Engineer: A glutamate flanked by phenylalanines marks this site on ClpS, the ATP-dependent Clp protease adapter protein from an unclassified Rhizobium.

The target sequence is: MSDNDIALKPKARSKPKLDRPKLYKVILVNDDFTPREFVIMVLKAVFRMSEETGYRVMLTAHKLGTSVVVVCAKDIAETKAKEAVDFGKEAGFPLMFVTEPEE

The starting antibody Fv is: VH: EVQLQESGPSLVKPSQTLSLTCSVTGDSVRKGLWNWIRKFPGNKLEYMGYIFRIGFTSYNPSLESRISITRDTSKNQYYLQLNSVTTEDTATYFCARLARGGGEDYWGQGTTLTVSS VL: QAVVTQESALTTSPGETVTLTCRSSTGAITKNQVINWVQEKPDHLFTGLIGGTSIRFPGVPARFSGSLIGDKAALTITGAQTEDEAIYFCALMSWNFPVFGGGTKLTVL

The predicted pose of the binder on its target:
Amino acid sequence: MSDNDIALKPKARSKPKLDRPKLYKVILVNDDFTPREFVIMVLKAVFRMSEETGYRVMLTAHKLGTSVVVVCAKDIAETKAKEAVDFGKEAGFPLMFVTEPEE
Amino acid sequence: EVQLQESGPSLVKPSQTLSLTCSVTGDSVRKGLWNWIRKFPGNKLEYMGYIFRIGFTSYNPSLESRISITRDTSKNQYYLQLNSVTTEDTATYFCARLARGGGEDYWGQGTTLTVSS
Amino acid sequence: QAVVTQESALTTSPGETVTLTCRSSTGAITKNQVINWVQEKPDHLFTGLIGGTSIRFPGVPARFSGSLIGDKAALTITGAQTEDEAIYFCALMSWNFPVFGGGTKLTVL
Repeated sequence: MSDNDIALKPKARSKPKLDRPKLYKVILVNDDFTPREFVIMVLKAVFRMSEETGYRVMLTAHKLGTSVVVVCAKDIAETKAKEAVDFGKEAGFPLMFVTEPEE
Repeated sequence: EVQLQESGPSLVKPSQTLSLTCSVTGDSVRKGLWNWIRKFPGNKLEYMGYIFRIGFTSYNPSLESRISITRDTSKNQYYLQLNSVTTEDTATYFCARLARGGGEDYWGQGTTLTVSS
Repeated sequence: QAVVTQESALTTSPGETVTLTCRSSTGAITKNQVINWVQEKPDHLFTGLIGGTSIRFPGVPARFSGSLIGDKAALTITGAQTEDEAIYFCALMSWNFPVFGGGTKLTVL
């Protein structure tokens, strides 16, 4: 069997099923400059929230300083956070989303 | 370099609809946040509203019942419509791209509109 | 809704330092609020000067600076020039829509 083209043994799942991928939170950081309706628009457009859920997330960030937007795989979290931050940059607002591991 | 140019009528009668065009060169109205601002006699400036990507708009609450901002990305233009005007809407109207920290401001030259019988 | 107040007029001479101020009716202007400054010259020529309270826009002369002084925002022109004769507006950029001040007419004699 060609060593280049044929894996004689499937790559066994040497990782136990308990060895799950690390999840990441996407977190909206409050700022006092980005309009509320713009924040809600970004939450709807990038994170597919309903108007009601977007409003609650925005209000939580306003009250507590931050709000968890979604928990997902690292690559997805980073991609969505960057997309959301880029909406703010394009509009000239200091809108900030960050990612961090979920514990 | 981004340039903005307002155009439209200089005179509108009370109760009619004001319609203005902002022509943009040097950037696409498909992206960015595009504003309308007016300056009244006596030097008072009033922010009117904006249009952003995906057609998202936001309006000054004092105008919300009367204002509409739209765009045509194929012509690279955006528009102001103000319904039911009165003489108090007499002003110089500007389209603008405004920054909130870094970046650049770009203002049109303004177009003066008089509301009079 | 906030009312933003500026001096109605100021007079200075070439080479002098002049400071224009911007005050909000809702209280002190702090680091949590953003003030922009814009210059209007004859024939409705608007030019942005300062964003983010203290950040000069590209191409704006270094003699222009923005800051917070006490409970107000300030635009300082260090070494005023005759071409600086203009009307200067500040705008309070907050959660709500921007609120413009009444403008300060600066005369340079």

Analyst: That glutamate is target E90, which forms a salt bridge with heavy R53, while heavy F52 and heavy F56 lie against target F38 and M41. All structures and binding changes here are computed predictions, not observations. Numbering runs sequentially along each chain. Antibody residues are marked heavy or light, and the rest belong to the target.

Engineer: The first design pairs heavy G101A with light W95K. The glycine has no stable contact, and the tryptophan only grazes target P35. Is the interaction likely to be reinforced?

Analyst: Yes, likely reinforced, so this becomes the incumbent, the best design so far and the base for further edits. Heavy A101 brushes G92, light K95 makes no lasting contact, and heavy G32 loses its backbone hydrogen bond to E90. These contacts don't explain the gain, and neither edit can be credited alone.

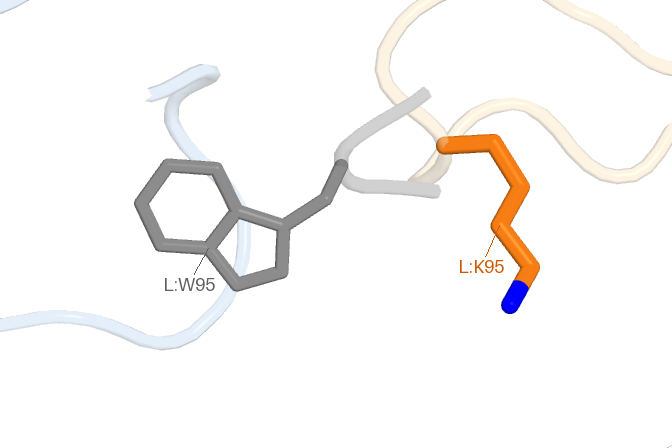
Light W95K, with no target residue near enough to draw; close-ups show old side chains in gray, new ones in orange and target residues in blue. Each close-up shows one of several predicted models, with close polar atoms joined by dashes; the description keeps to bonds found in a majority of the models.

Engineer: Heavy L98, in CDR-H3, has no steady contact with the target. Does heavy L98I leave binding unchanged?

Analyst: No, predicted binding goes up, and the edit joins the incumbent. The isoleucine makes no steady contact either, but the pose shifts. Heavy I54 reaches A45, and heavy R100 reaches E90 and A91. Heavy K31 and heavy R53 stop packing against E90, though the salt bridge stays, and heavy S58 loses its hydrogen bond to E37. Branching nearer the backbone may reshape the loop.

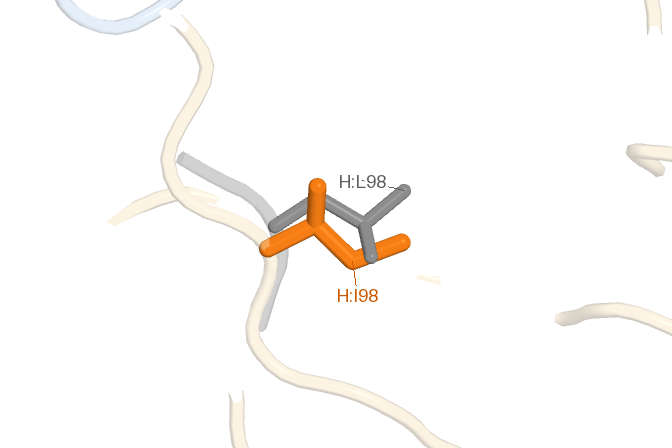
Heavy L98I, with no target residue close enough to show.

Engineer: Next come heavy F56W and light N32Y. The phenylalanine rests on E37, F38 and M41, the asparagine on F33. Does binding survive intact?

Analyst: No, it is predicted to weaken sharply, and no reliable pose emerges. The larger side chains may crowd the interface, but either edit could be responsible.

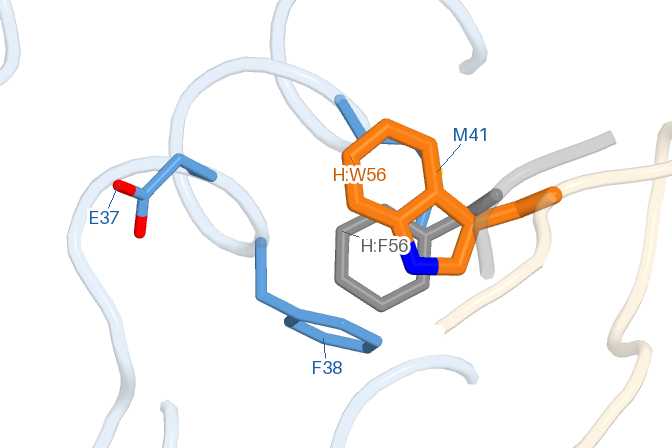
Heavy F56W beside target E37, F38 and M41.

Engineer: Heavy R100 lies along E90, A91 and G92. Verdict on heavy R100Y?

Analyst: Strongly detrimental, by prediction. The tyrosine meets F93 and forms a backbone-to-backbone hydrogen bond with G92, but the pose moves. Other contacts form at E90 and F93, while those at A45, K89 and F33 are lost. A rigid ring probably follows this helix end less easily than arginine's flexible chain.

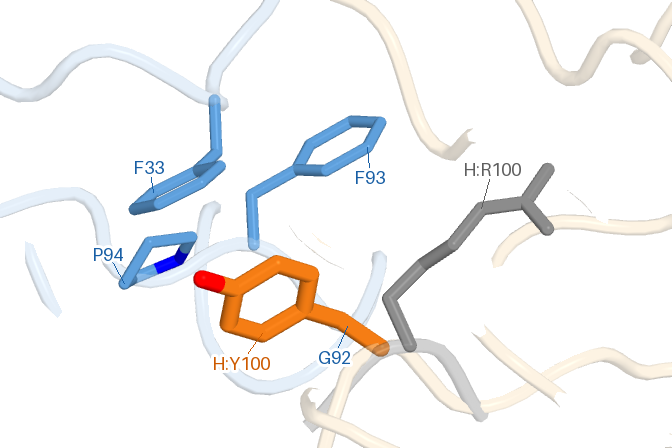
Heavy R100Y with target F33, G92, F93 and P94.

Engineer: Light M93, in CDR-L3, sits against G92 and F93. What's the likely effect of light M93R?

Analyst: Likely a large loss in binding. The arginine keeps F93 and hydrogen-bonds to the backbone of A91, and heavy G32 regains its bond to E90. However, heavy R100 comes off E90 and heavy A101 off K89. In these surroundings, accommodating the charged group may unsettle CDR-H3.

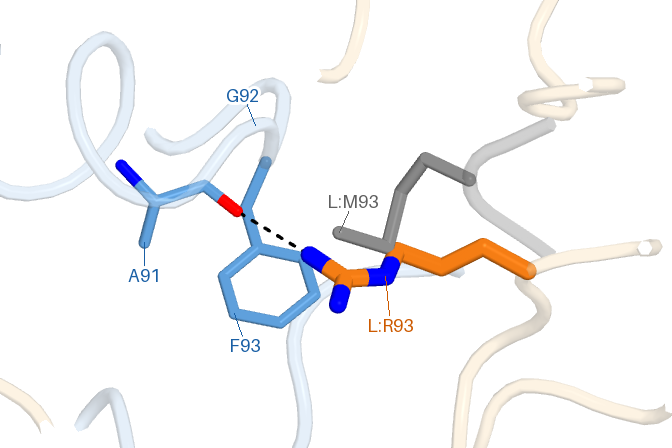
Light M93R near target A91, G92 and F93.

Engineer: Heavy F56K replaces the ring on E37, F38 and M41, and heavy R100N the arginine on E90, A91 and G92. Is this double variant worse at binding than the incumbent?

Analyst: Yes, it is predicted to be far worse, with no dependable pose. It puts a charge by a hydrophobic patch and shortens another contacting side chain, and either could hurt.

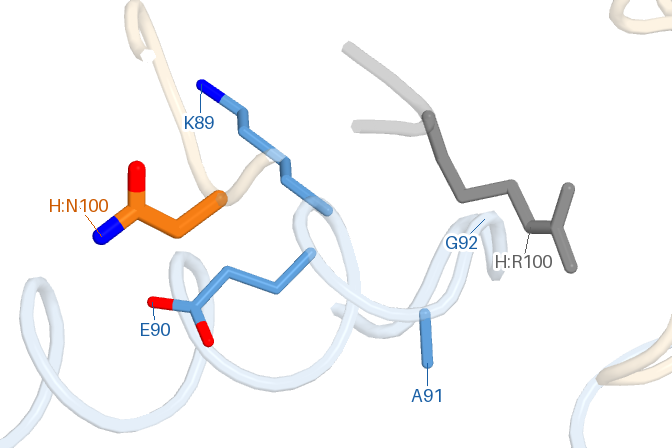
Heavy R100N overlaid on the incumbent's pose, with target K89, E90, A91 and G92.

Engineer: Light N32, in CDR-L1, touches F33. Is light N32L likely to reinforce the interaction?

Analyst: No, it is likely undermined. Leucine still touches F33, but the antibody shifts. Heavy R100 trades E90 and A91 for F93, and heavy I54 leaves A45, although heavy G32 recovers its bond to E90. The rearrangement seems to cost more than a greasier partner for F33 returns.

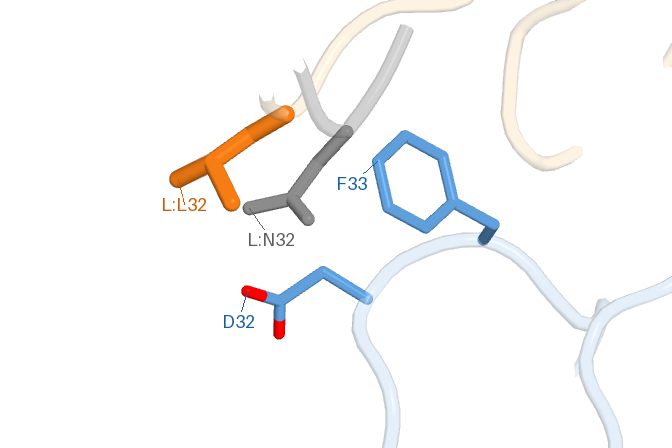
Light N32L next to target D32 and F33.

Engineer: Heavy F52 contacts F38, M41, F87 and E90, and heavy F56 covers E37, F38 and M41. Does heavy F52R with heavy F56V leave binding unchanged?

Analyst: No, computed binding falls steeply, and the pose is too uncertain to read. Removing both rings presumably strips much of the cover from the target's hydrophobic patch, though the two effects can't be separated.

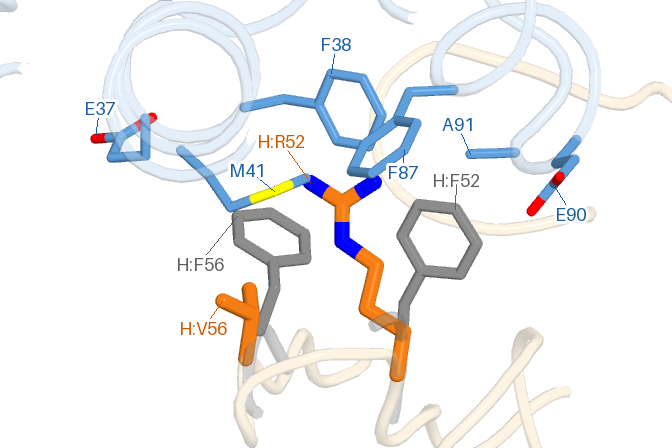
Heavy F52R and heavy F56V overlaid on the incumbent's pose, with target E37, F38, M41, F87, E90 and A91.

Engineer: Heavy R53 leans on F87 and pairs with E90, while heavy R100 runs along E90, A91 and G92. Does binding survive heavy R53P plus heavy R100Y?

Analyst: No, it weakens greatly in the prediction, leaving no trustworthy pose. Proline cannot form the salt bridge and may distort CDR-H2, but the tyrosine is damaging by itself, so proline's share is unknown.

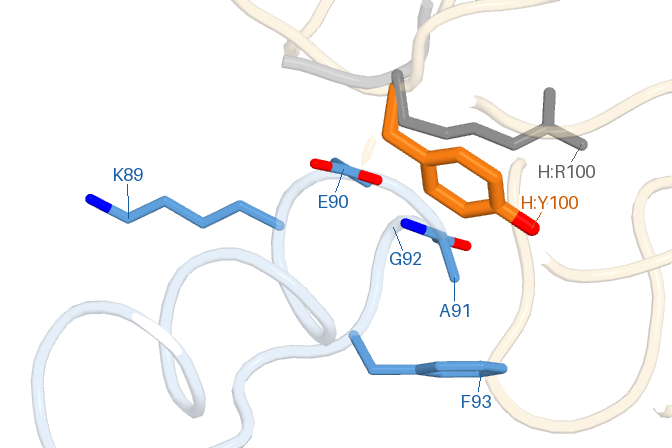
Heavy R100Y overlaid on the incumbent's pose, with target K89 through F93.

Engineer: Heavy L33, in CDR-H1, only skims E90. Verdict on heavy L33N?

Analyst: Detrimental, as modelled. Asparagine skims E90 and A91, and CDR-H2 contacts change: heavy F52 loses M41, heavy I54 swaps A45 for F38 and F87, and heavy F56 gains P35. The leucine may help position that neighbouring loop despite hardly touching the target.

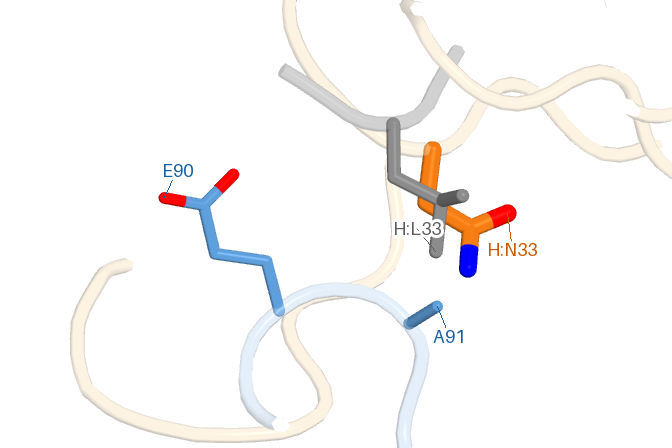
Heavy L33N beside target E90 and A91.

Engineer: Heavy A101 rests on K89, and light M93 on G92 and F93. What's the likely effect of heavy A101Q with light M93I?

Analyst: Likely a major loss in binding. Neither new residue holds a steady contact, and CDR-H2 rearranges its contacts as it does with heavy L33N. Letting go of K89, G92 and F93 at these two positions plausibly explains the drop, without singling out either edit.

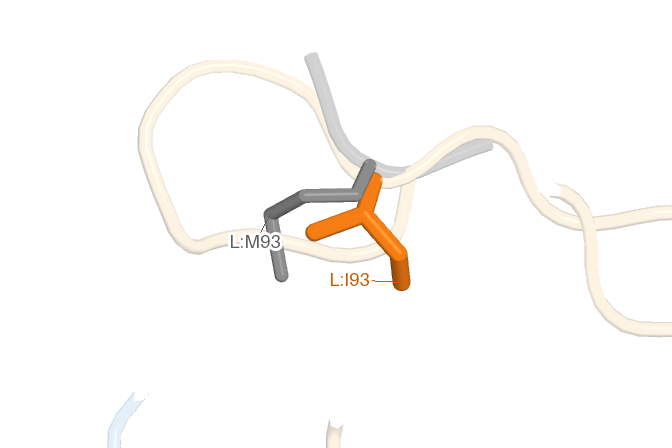
Light M93I, with no target residue within drawing range.

Engineer: Light M93H alone replaces that methionine on G92 and F93. Is this variant worse at binding than the incumbent?

Analyst: Yes, it is expected to be worse. Histidine just grazes G92 and misses F93. Heavy R100 gains a hydrogen bond to the A91 backbone but leaves E90, and light K95 picks up F33. The shorter, stiffer side chain may lack the reach this position needs.

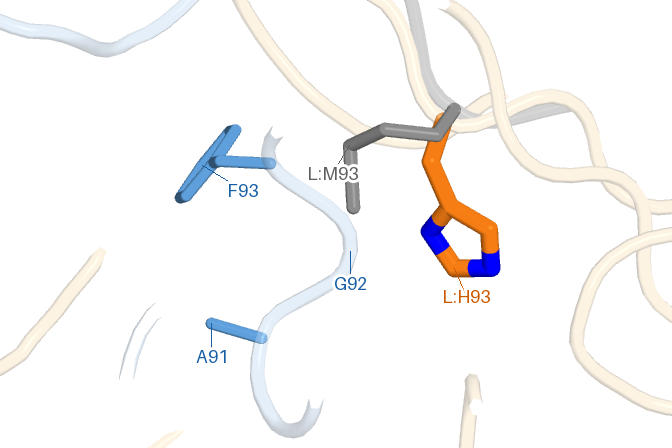
Light M93H with target A91, G92 and F93.

Engineer: Heavy Y50 brushes F93, and heavy R53 has its F87 contact and E90 salt bridge. Are heavy Y50R and heavy R53Y together likely to reinforce the interaction?

Analyst: No, it is likely undermined severely, and no convincing pose results. Losing the salt bridge is one plausible cause, and introducing a charge near F93 is another.

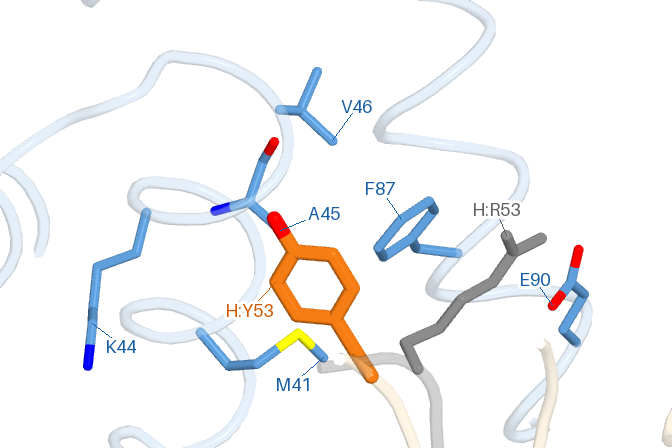
Heavy R53Y overlaid on the incumbent's pose, with target M41, K44, A45, V46, F87 and E90.

Engineer: Heavy F56R changes only the ring lying on E37, F38 and M41. Does it leave binding unchanged?

Analyst: No, predicted binding drops a long way, with no settled pose. Arginine might look like a partner for E37, but this single edit suggests that a nonpolar fit against F38 and M41 matters more.

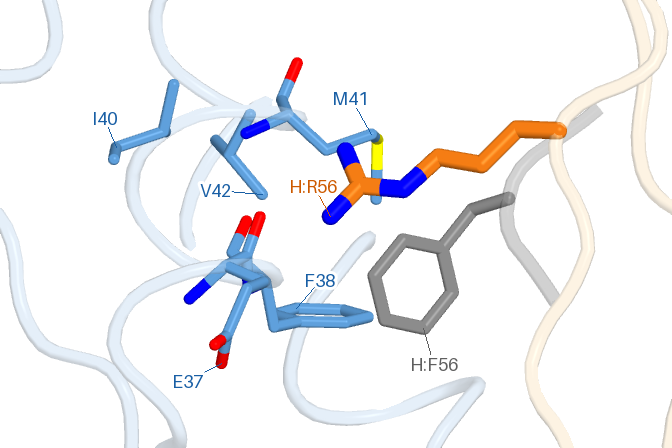
Heavy F56R overlaid on the incumbent's pose, with target E37, F38, I40, M41 and V42.

Engineer: Heavy I54 touches M41 and A45, near heavy F56 on E37, F38 and M41. Does binding survive heavy I54R with heavy F56G?

Analyst: No, it is computed to weaken drastically, and the antibody can't be placed with confidence. Target M41 loses two hydrophobic partners at once, which probably contributes, though neither edit is isolated.

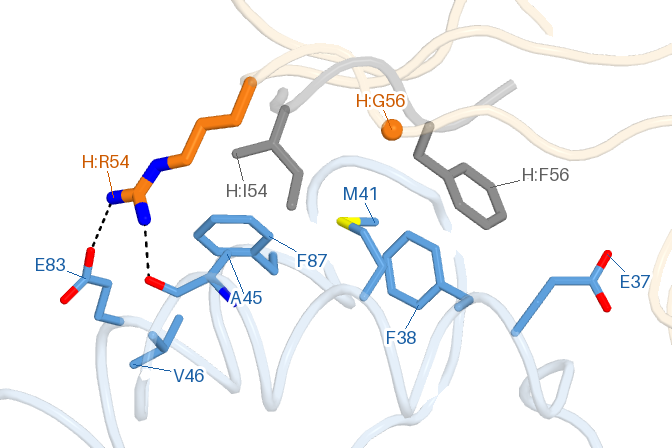
Heavy I54R and heavy F56G with target E37, F38, M41, A45, V46, E83 and F87.

Engineer: Light V34 touches G92, and light M93 touches G92 and F93. Verdict on light V34F with light M93R?

Analyst: Strongly beneficial, by prediction, and it becomes the incumbent. Light F34 spreads across K89, G92, F93 and P94. Light R93 lies against F33 and F93 and hydrogen-bonds to the G92 backbone. Since light M93R alone does badly, the phenylalanine makes the difference between those two designs, perhaps by filling space over the loop and redirecting the arginine. Whether it needs the arginine is unknown.

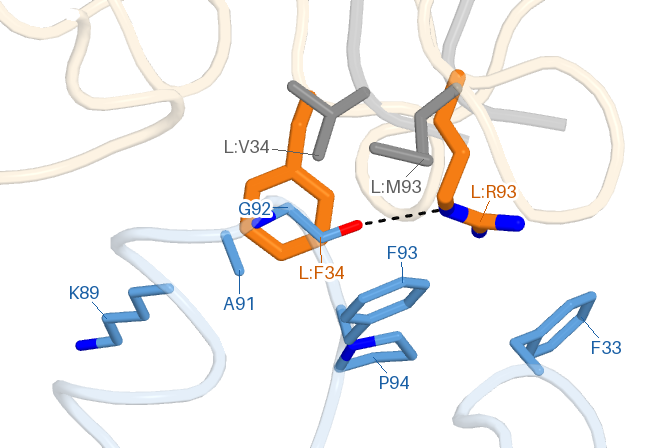
Light V34F and light M93R with target F33, K89, A91, G92, F93 and P94.

Engineer: Which design is best overall?

Analyst: That one, which is predicted to bind far better than the start. It carries heavy L98I, heavy G101A, light V34F, light M93R and light W95K.

Its sequence is: VH: EVQLQESGPSLVKPSQTLSLTCSVTGDSVRKGLWNWIRKFPGNKLEYMGYIFRIGFTSYNPSLESRISITRDTSKNQYYLQLNSVTTEDTATYFCARIARAGGEDYWGQGTTLTVSS VL: QAVVTQESALTTSPGETVTLTCRSSTGAITKNQFINWVQEKPDHLFTGLIGGTSIRFPGVPARFSGSLIGDKAALTITGAQTEDEAIYFCALRSKNFPVFGGGTKLTVL

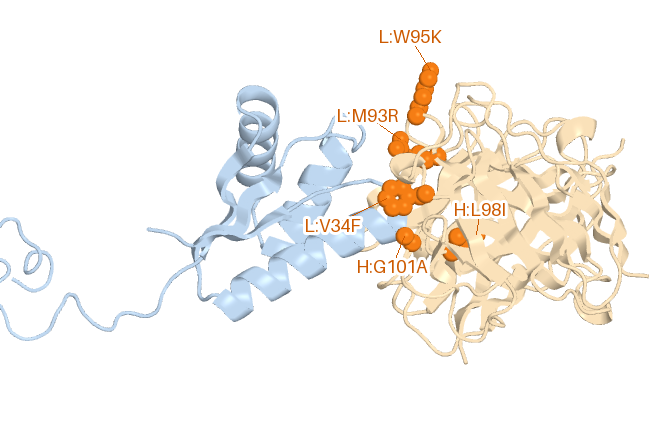
The final complex, with the target pale blue, the binder pale orange and side chains that differ from the start as orange spheres.

Engineer: So what does this target want from a binder?

Analyst: The predictions favor hydrophobic cover over target F38, M41 and F87, supplied by heavy F52, heavy I54 and heavy F56, with heavy R53 alongside to pair with E90. Along K89 to G92, they favor flexible heavy R100 and small heavy A101, both of which make backbone hydrogen bonds in the final design. Heavy L33 and heavy I98 may help mainly by positioning loops. Around target F93 and P94, they favor aromatic light F34 together with long, hydrogen-bonding light R93.

They argue against a positive charge at heavy 56, tyrosine at heavy 100, asparagine at heavy 33, leucine at light 32, and histidine or arginine at light 93 while light 34 is still valine. Every design that replaces heavy F56 fares much worse, so that ring is best kept.